Designing a minibinder against bacterial sulfur carrier protein ThiS

Target, ThiS: MQIKINGKMKNLEYSEISLKKLLYLLDMGDKGIAVELNGEIIRKDSFESTILKEGDVLEIVHIVGGG

Starting binder, 87 residues: MRLVEVFRIMKNKADEALPGQQEFYRRLLERAEEIGEDGLSPDMREEISLATQILFLKIHRARADNPGKVRELRAILRENGLPVSIQ

Predicted complex (target, then binder):
């Protein structure tokens, strides 16, 4: 499937994938990140239950500082 | 600076840089201003913080032609406990 991540098109060899698994494959984990999917904020508690599909648009940013 | 003020600044700059519908962020700012800074729940504070950081990412990508403005907004985030790292 094709999805847009941070403004760039990505081809994934999955028909669907959870957001949590995608973040793992991108070597990002689930700690200290902000995620928007199709214009809405996705909270960490929803990463596993959020399933990506063809044409989804993701914005992912690292939150710096663990204070 | 208060969290709602930081979000408002970032939302306004995003509107300038990214014309188009930002309905989720508009509604979030409207609710935050109706409730007021001191009345915000922890969940709502987190959502506003995440929203502010995402809006900065969008501005950063859209405003490559004005790096001074991007640096200014990044400094505002850092000074208010919302620093981000963009790859």
């Amino acid at each position: 499937m094709q999805i847009k991540i941070n403004g760039k098109m990505k081809n994934l060899e999955y028909s669907e994938i959870s957001l949590k698994k995608l973040l793992y494959l991108l070597d990002m984990g689930d700690k200290g990140i902000a995620v928007e999917l199709n214009g809405e904020i996705i909270r960490k508690d929803s990463f596993e239950s959020t399933i990506l599909k063809e044409g989804d648009v993701l914005e992912i940013v690292h939150i710096v500082g663990g204070g | 600076m208060r969290l709602v003020e930081v979000f408002r600044i970032m939302k306004n700059k995003a509107d300038e840089a990214l014309p188009g519908q930002q309905e989720f962020y508009r509604r979030l700012l409207e609710r935050a201003e109706e409730i007021g800074e001191d009345g915000l729940s922890p969940d709502m504070r987190e959502e506003i913080s995440l929203a502010t950081q995402i809006l900065f990412l969008k501005i950063h990508r859209a405003r490559a032609d004005n790096p001074g403005k991007v640096r200014e907004l990044r400094a505002i985030l850092r000074e208010n406990g919302l620093p981000v790292s963009i790859q």

The site on ThiS is a hydrophobic patch formed by Ala34, Ile41, Val61 and Ile63, bordered by the charged Glu36, Glu59 and Arg43. The binder's third helix covers it with Leu50, Ile54 and Leu57, its second helix adds Phe24 and Tyr25, and its tail hydrogen-bonds to the backbone of target His62 and Val64.

All structures and binding outcomes here are computed, and none has been checked by experiment. Each variant mutates the best binder so far, called the reference.

Variant 1 changes isoleucine 54 to lysine, arginine 61 to serine and proline 83 to methionine, producing far looser predicted binding than the starting design. No reliable bound arrangement emerges. Ile54 normally sits amid target Ala34, Ile41 and Val61, where burying a charge is probably costly, and serine cannot reproduce Arg61's salt bridge to target Glu59. The effects cannot be separated.

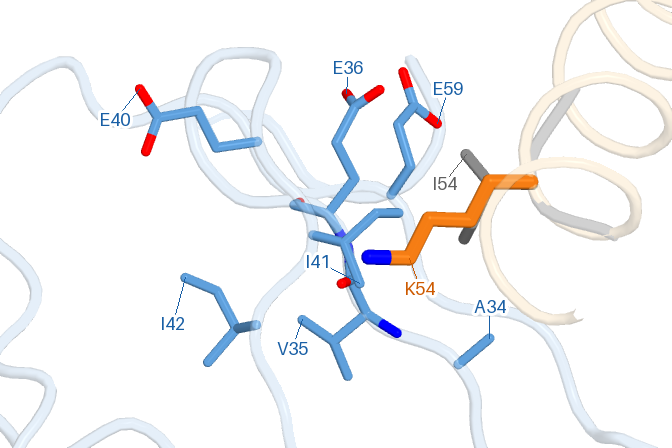
Isoleucine 54 to lysine, laid onto the earlier pose near target Ala34, Glu36 and Ile41, with the old side chain gray, the new one orange and target residues blue. These views use one predicted model apiece and draw its polar contacts as dashes; the text counts only contacts that most of the models share.

With glutamate 47 to tryptophan and leucine 50 to threonine in place, variant 2 is predicted to engage ThiS worse than the reference. Glu47 only grazes target Arg43, whereas tryptophan lies against both it and Ile41. The shorter threonine keeps target Ile41 but loses Ala34, and binder Asp43 loses its backbone hydrogen bond to target Arg43. Added bulk at the rim may not repay thinner hydrophobic cover.

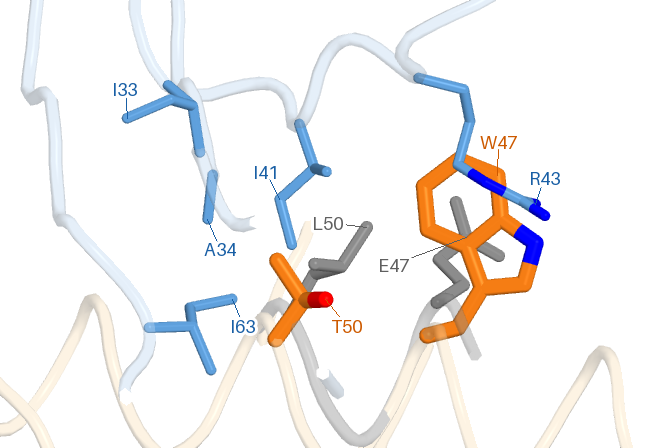
Leucine 50 to threonine and glutamate 47 to tryptophan, beside target Ala34, Ile41 and Arg43.

Think of variant 3, leucine 50 to asparagine, glutamine 53 to methionine and arginine 61 to threonine, as about neutral for predicted binding. Asparagine gives up target Ile41, and threonine abandons the arginine's contacts with target Asn6, Gly7 and Glu59. Methionine keeps target Ile63 and adds Ala34, which may offset those losses. The reference stays unchanged.

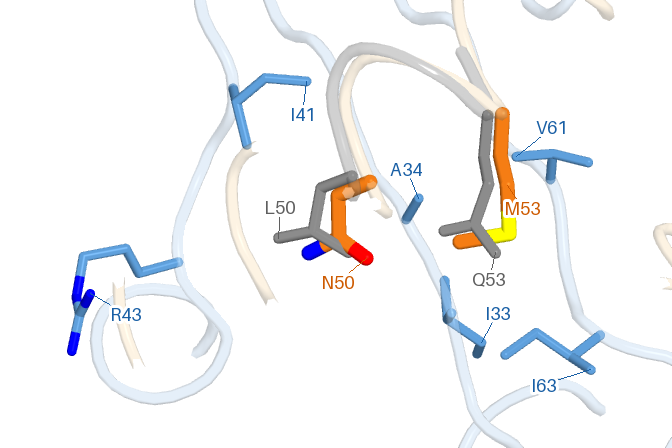
Leucine 50 to asparagine and glutamine 53 to methionine, near target Ala34, Ile41 and Ile63.

Variant 4, lysine 11 to phenylalanine and leucine 57 to tyrosine, is a predicted improvement on the reference. Position 11, in the first helix, has no lasting contact with ThiS in either form. Tyrosine retains the leucine's contact with target Val61 and trades Glu59 for Asn6. That exchange does not clearly explain the gain. Both mutations enter the reference.

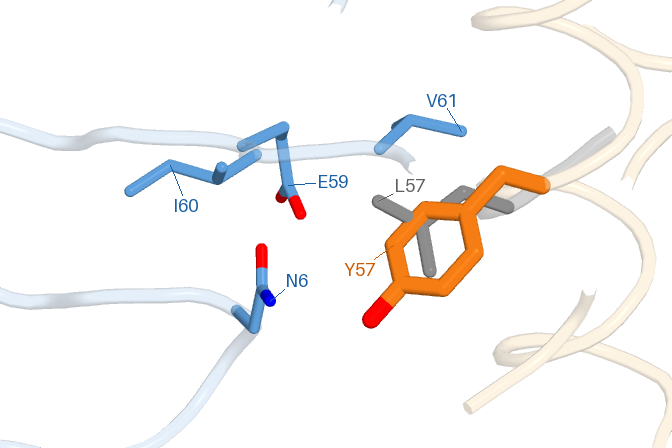
Leucine 57 to tyrosine, with target Asn6, Glu59 and Val61.

In variant 5, phenylalanine 24 to valine and glutamine 53 to phenylalanine produce looser modelled binding than the reference. The Phe24 ring rests on target Glu40 and Ile41, but valine merely brushes Gly39. Position 53 meets target Ile63 either way, so the missing ring at 24 is the likelier cause.

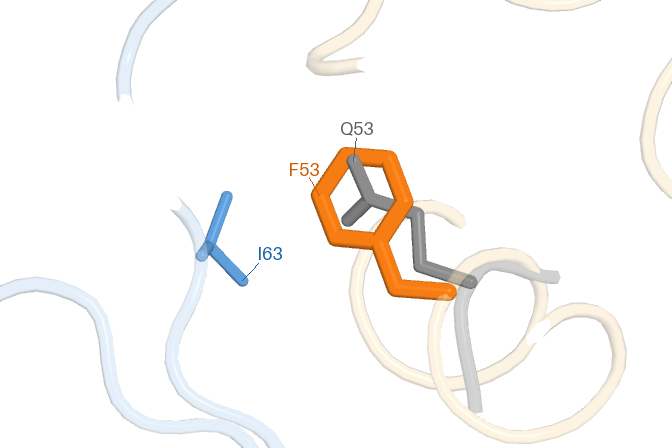
Glutamine 53 to phenylalanine, next to target Ile63.

With tyrosine 25 to histidine and leucine 50 to glutamine, variant 6 is expected to hold the target less well than the reference. Histidine preserves the hydrogen bond to target Glu36 but loses the tyrosine's packing against Ile41. Glutamine touches target Ala34 as well as Ile41, yet its amide may suit these nonpolar residues poorly. Binder Glu46 also loses its salt bridge to target Arg43.

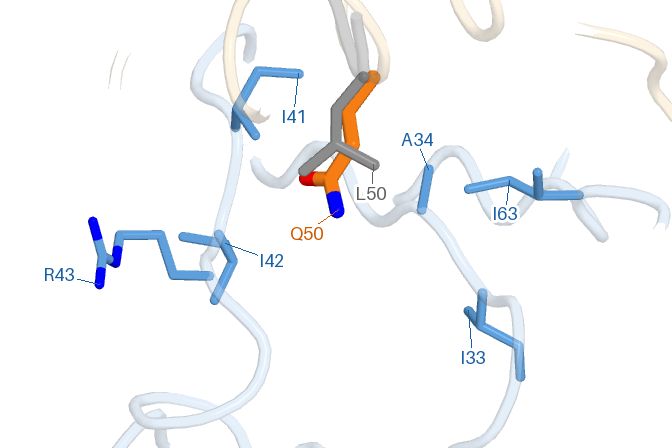
Leucine 50 to glutamine, among target Ala34, Ile41 and Arg43.

Variant 7 combines arginine 2 to asparagine, tyrosine 57 back to leucine and proline 83 to glycine, and counts as an upgrade to predicted binding. Position 2 makes no stable contact, and Leu57 returns from target Asn6 to Glu59 while keeping Val61. In the reference Pro83 lies against target Gly65, whereas glycine makes a backbone hydrogen bond to Val64, and binder Val84 regains target Val61. A more flexible tail may settle better, although glycine is not tested alone. This becomes the reference.

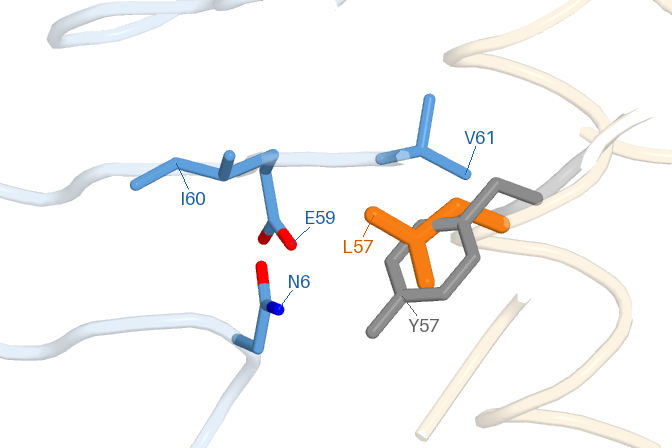
Tyrosine 57 to leucine, with target Asn6, Glu59 and Val61.

Variant 8, leucine 50 to glutamine, alanine 51 to serine and glutamine 53 to arginine, is a computed regression from the reference. The target partners hardly change: position 50 covers Ala34 and Ile41, 51 skims Ile41, and 53 meets Ile63. Contacts alone do not explain the result, though taking a polar amide out of water at 50 could.

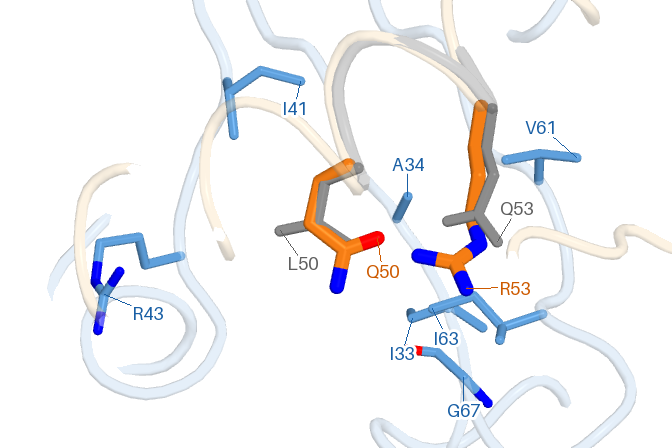
Leucine 50 to glutamine and glutamine 53 to arginine, near target Ala34, Ile41 and Ile63.

In variant 9, phenylalanine 24 to arginine, isoleucine 54 to methionine and serine 85 to leucine give much weaker predicted binding than the reference. The complex is too uncertain to read new contacts from. The original residues supply a ring against target Glu40 and Ile41, central packing on Ala34, Val35 and Glu36, and a backbone bond to His62, so several regions may be disturbed together.

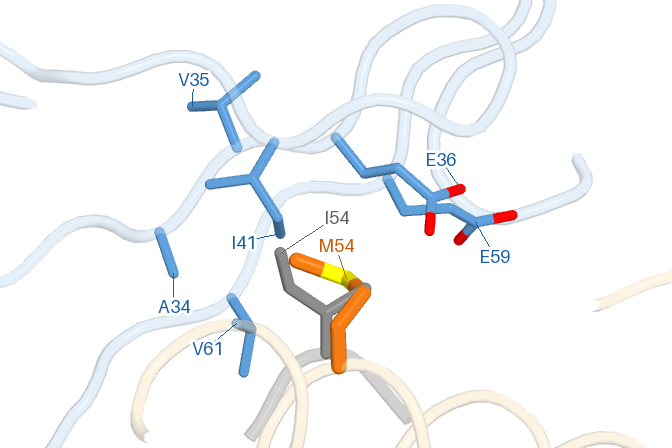
Isoleucine 54 to methionine, with target Ala34, Val35 and Glu36.

Carrying glutamate 47 to phenylalanine, isoleucine 54 to valine and leucine 57 to phenylalanine, variant 10 is predicted to engage ThiS far worse than the reference. Phe47 turns glancing contacts with target Ile41 and Arg43 into packing, and Val54 exchanges target Val35 for Ile41. Phe57 extends to target Asn6, while binder Arg61 stops packing against Asn6 and Gly7. The ring may crowd that arginine, and valine may underfill the centre.

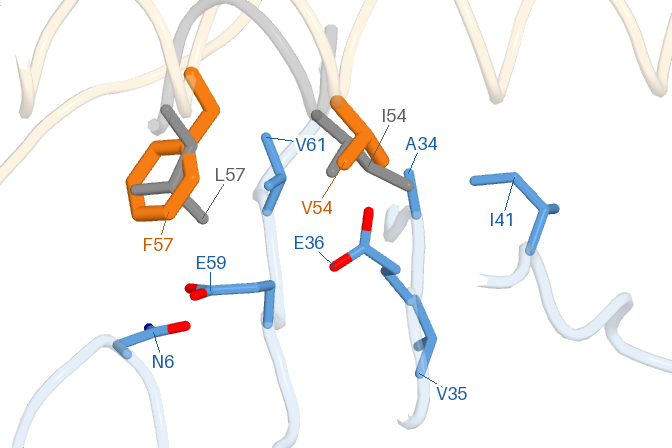
Isoleucine 54 to valine and leucine 57 to phenylalanine, with target Asn6, Ala34, Ile41 and Val61.

Think of variant 11, glutamine 53 to isoleucine, lysine 58 to glutamine and serine 85 to histidine, as a large downgrade to modelled binding. The binder cannot be placed with confidence. Neutral glutamine cannot replace Lys58's salt bridge to target Glu36, a plausible cause, but the changes facing target Ile63 and His62 may contribute.

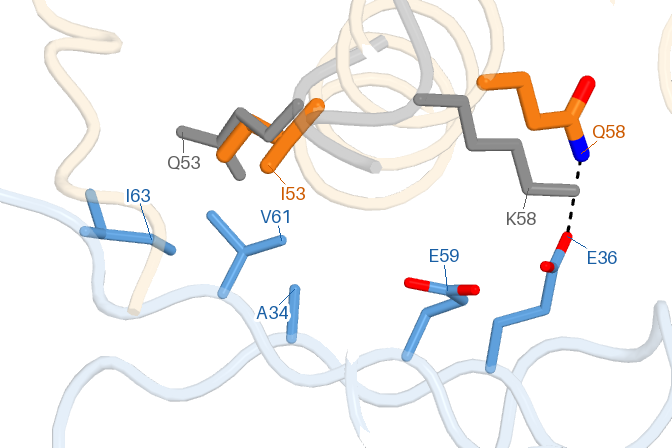
Glutamine 53 to isoleucine and lysine 58 to glutamine, near target Glu36, Glu59 and Ile63.

Variant 12, glutamate 47 to asparagine and leucine 57 to phenylalanine, is a predicted step back from the reference. Asparagine hydrogen-bonds to target Arg43, which the glutamate scarcely reaches. Phenylalanine keeps target Val61 but shifts from Glu59 to Asn6, and binder Ile54 loses target Val35. The ring may unsettle the helix, although tyrosine makes similar contacts in the improved variant 4, so the reason is unclear.

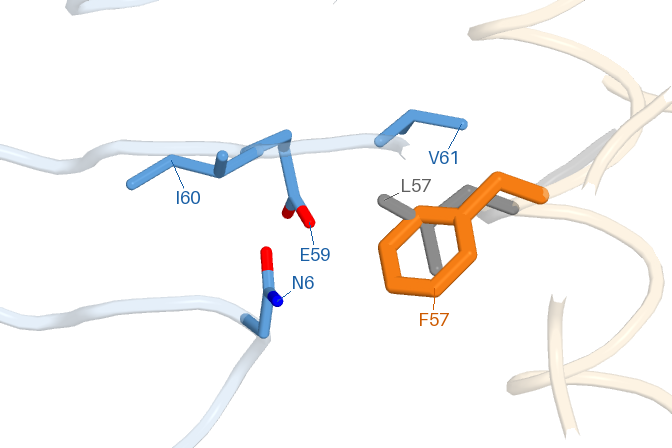
Leucine 57 to phenylalanine, beside target Asn6, Glu59 and Val61.

In variant 13, phenylalanine 24 to tyrosine, alanine 51 to serine and glutamine 53 to arginine produce tighter predicted binding than the reference. Tyrosine stays on target Glu40 and Ile41, Ser51 still skims Ile41, Arg53 keeps Ile63, and binder Ile54 regains target Ile41. Variant 8 shares the mutations at 51 and 53, so the difference between the two comes from adding Tyr24, keeping Leu50, or both. A ring with a hydroxyl may suit this partly polar edge. All three mutations are carried forward.

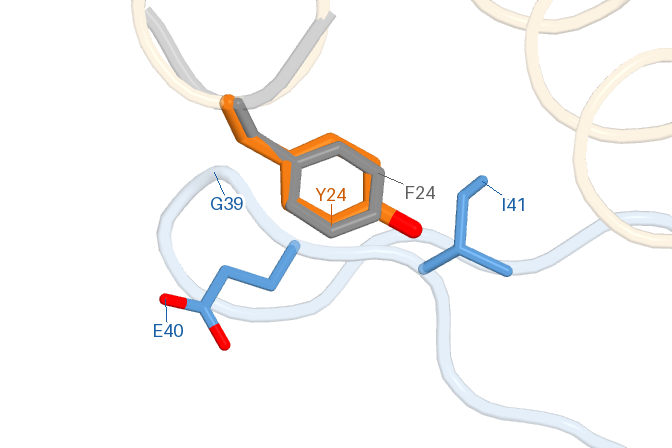
Phenylalanine 24 to tyrosine, with target Gly39, Glu40 and Ile41.

With arginine 61 to asparagine, valine 84 to leucine and serine 85 to phenylalanine, variant 14 is expected to bind far worse than the reference. The short asparagine loses the salt bridge to target Glu59 and the hydrogen bond to the Asn6 backbone. Leu84 leaves target Val61, while Phe85 keeps the backbone bond to target His62 and adds packing there. The losses at 61 seem the likeliest explanation.

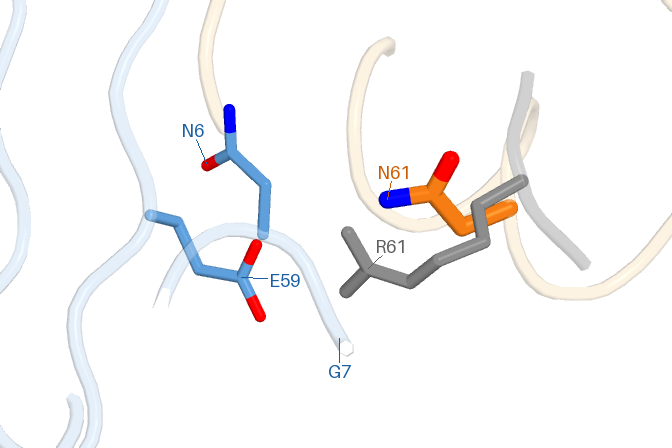
Arginine 61 to asparagine, near target Asn6, Gly7 and Glu59.

Variant 15, tyrosine 24 to tryptophan, glutamate 47 to tyrosine and valine 84 to leucine, amounts to a roughly neutral change in predicted binding. Tryptophan still covers target Glu40 and Ile41, and Tyr47 gains packing against target Ile41 and Arg43, plus a hydrogen bond to the latter. Leu84 loosens from target Val61, and binder Asp43 loses its backbone bond to target Arg43. Gains and losses may cancel, and the reference stands.

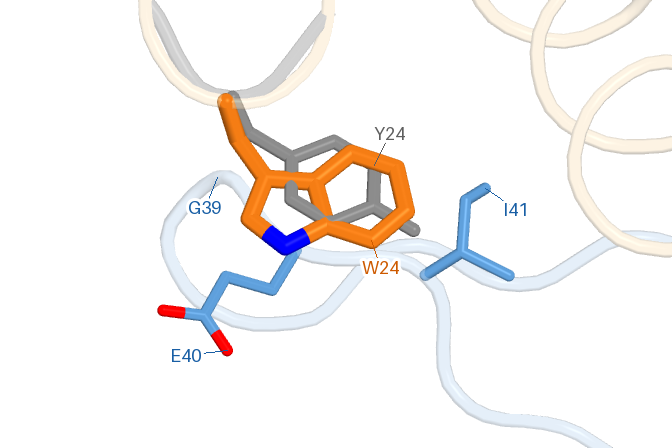
Tyrosine 24 to tryptophan, with target Gly39, Glu40 and Ile41.

Variant 16, tyrosine 24 to arginine, serine 51 to asparagine and isoleucine 54 to methionine, is a large computed regression from the reference. Arginine gains a salt bridge to target Glu36 and a hydrogen bond to the Gly39 backbone, but both it and binder Tyr25 lose target Ile41. Asn51 now presses against that isoleucine, and Met54 keeps its predecessor's partners. Polar bonds may be a poor substitute for aromatic packing here, or flexible methionine may fit less snugly.

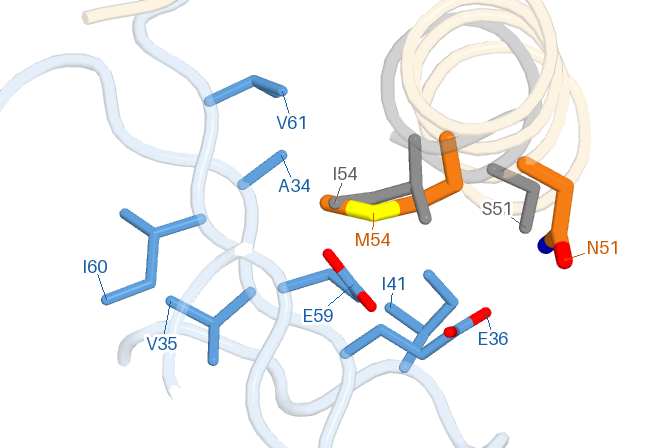
Isoleucine 54 to methionine and serine 51 to asparagine, with target Ala34, Glu36 and Ile41.

In variant 17, arginine 61 to histidine and glycine 83 to tyrosine give far looser predicted binding than the reference. Histidine touches target Asn6 but loses the hydrogen bond there and the salt bridge to Glu59, and binder Leu57 comes off target Val61. Tyrosine retains the backbone bond to target Val64 and adds packing, so suspicion falls mainly on position 61.

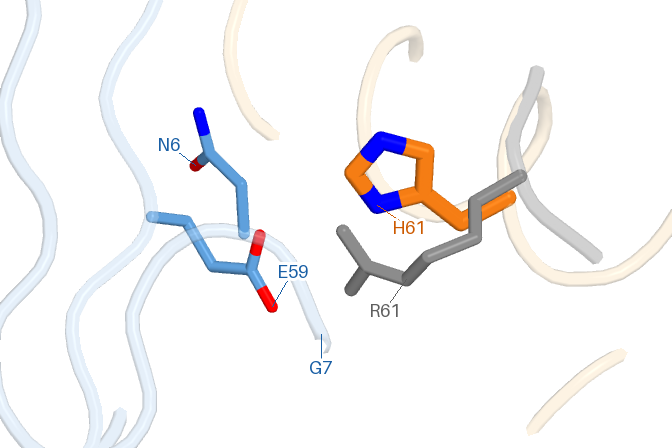
Arginine 61 to histidine, near target Asn6, Gly7 and Glu59.

The best design overall is variant 13: MNLVEVFRIMFNKADEALPGQQEYYRRLLERAEEIGEDGLSPDMREEISLSTRILFLKIHRARADNPGKVRELRAILRENGLGVSIQ

It differs from the start by Asn2, Phe11, Tyr24, Ser51, Arg53 and Gly83. Its interface is confidently modelled, and its predicted binding is far better than the starting design's.

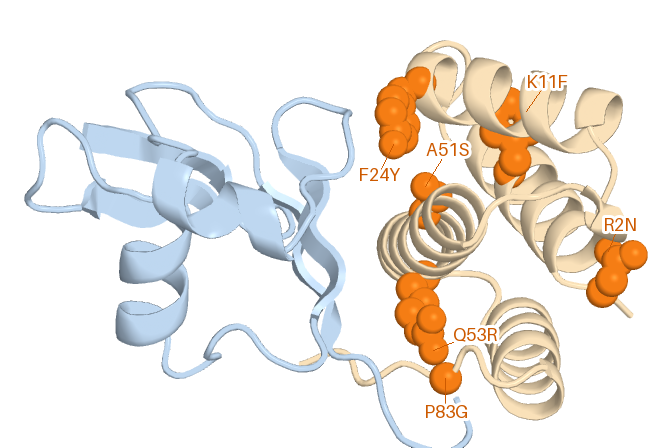
The final complex, with ThiS pale blue, the binder pale orange and side chains that differ from the start as orange spheres.

Because every variant combines mutations, preferences at single positions are inferences. The predictions favor aliphatic cover over target Ala34, Ile41 and Val61, supplied by binder Leu50, Ile54 and Leu57. Every variant replacing Ile54 fares far worse, and none with a polar residue at 50 improves. At 57, leucine and tyrosine both appear in improved designs, phenylalanine only in poorer ones. Beside this core, the predictions favor an aromatic ring at binder position 24 against target Glu40 and Ile41, with binder Tyr25 hydrogen-bonding to target Glu36.

Around the patch, they favor complementary charges: binder Lys58 for target Glu36, binder Asp43 for target Arg43, and binder Arg61 for target Glu59. Losing that binder arginine accompanies large predicted losses except in variant 3, where other changes may compensate. The favored tail, Gly83, Val84 and Ser85, pairs with the backbone of target His62 and Val64. The changes to avoid are adding polarity to the core, removing the ring at 24 and shortening the basic side chains at 58 and 61. Extra contacts are no guarantee of progress, since no variant adding them at binder position 47 improves predicted binding.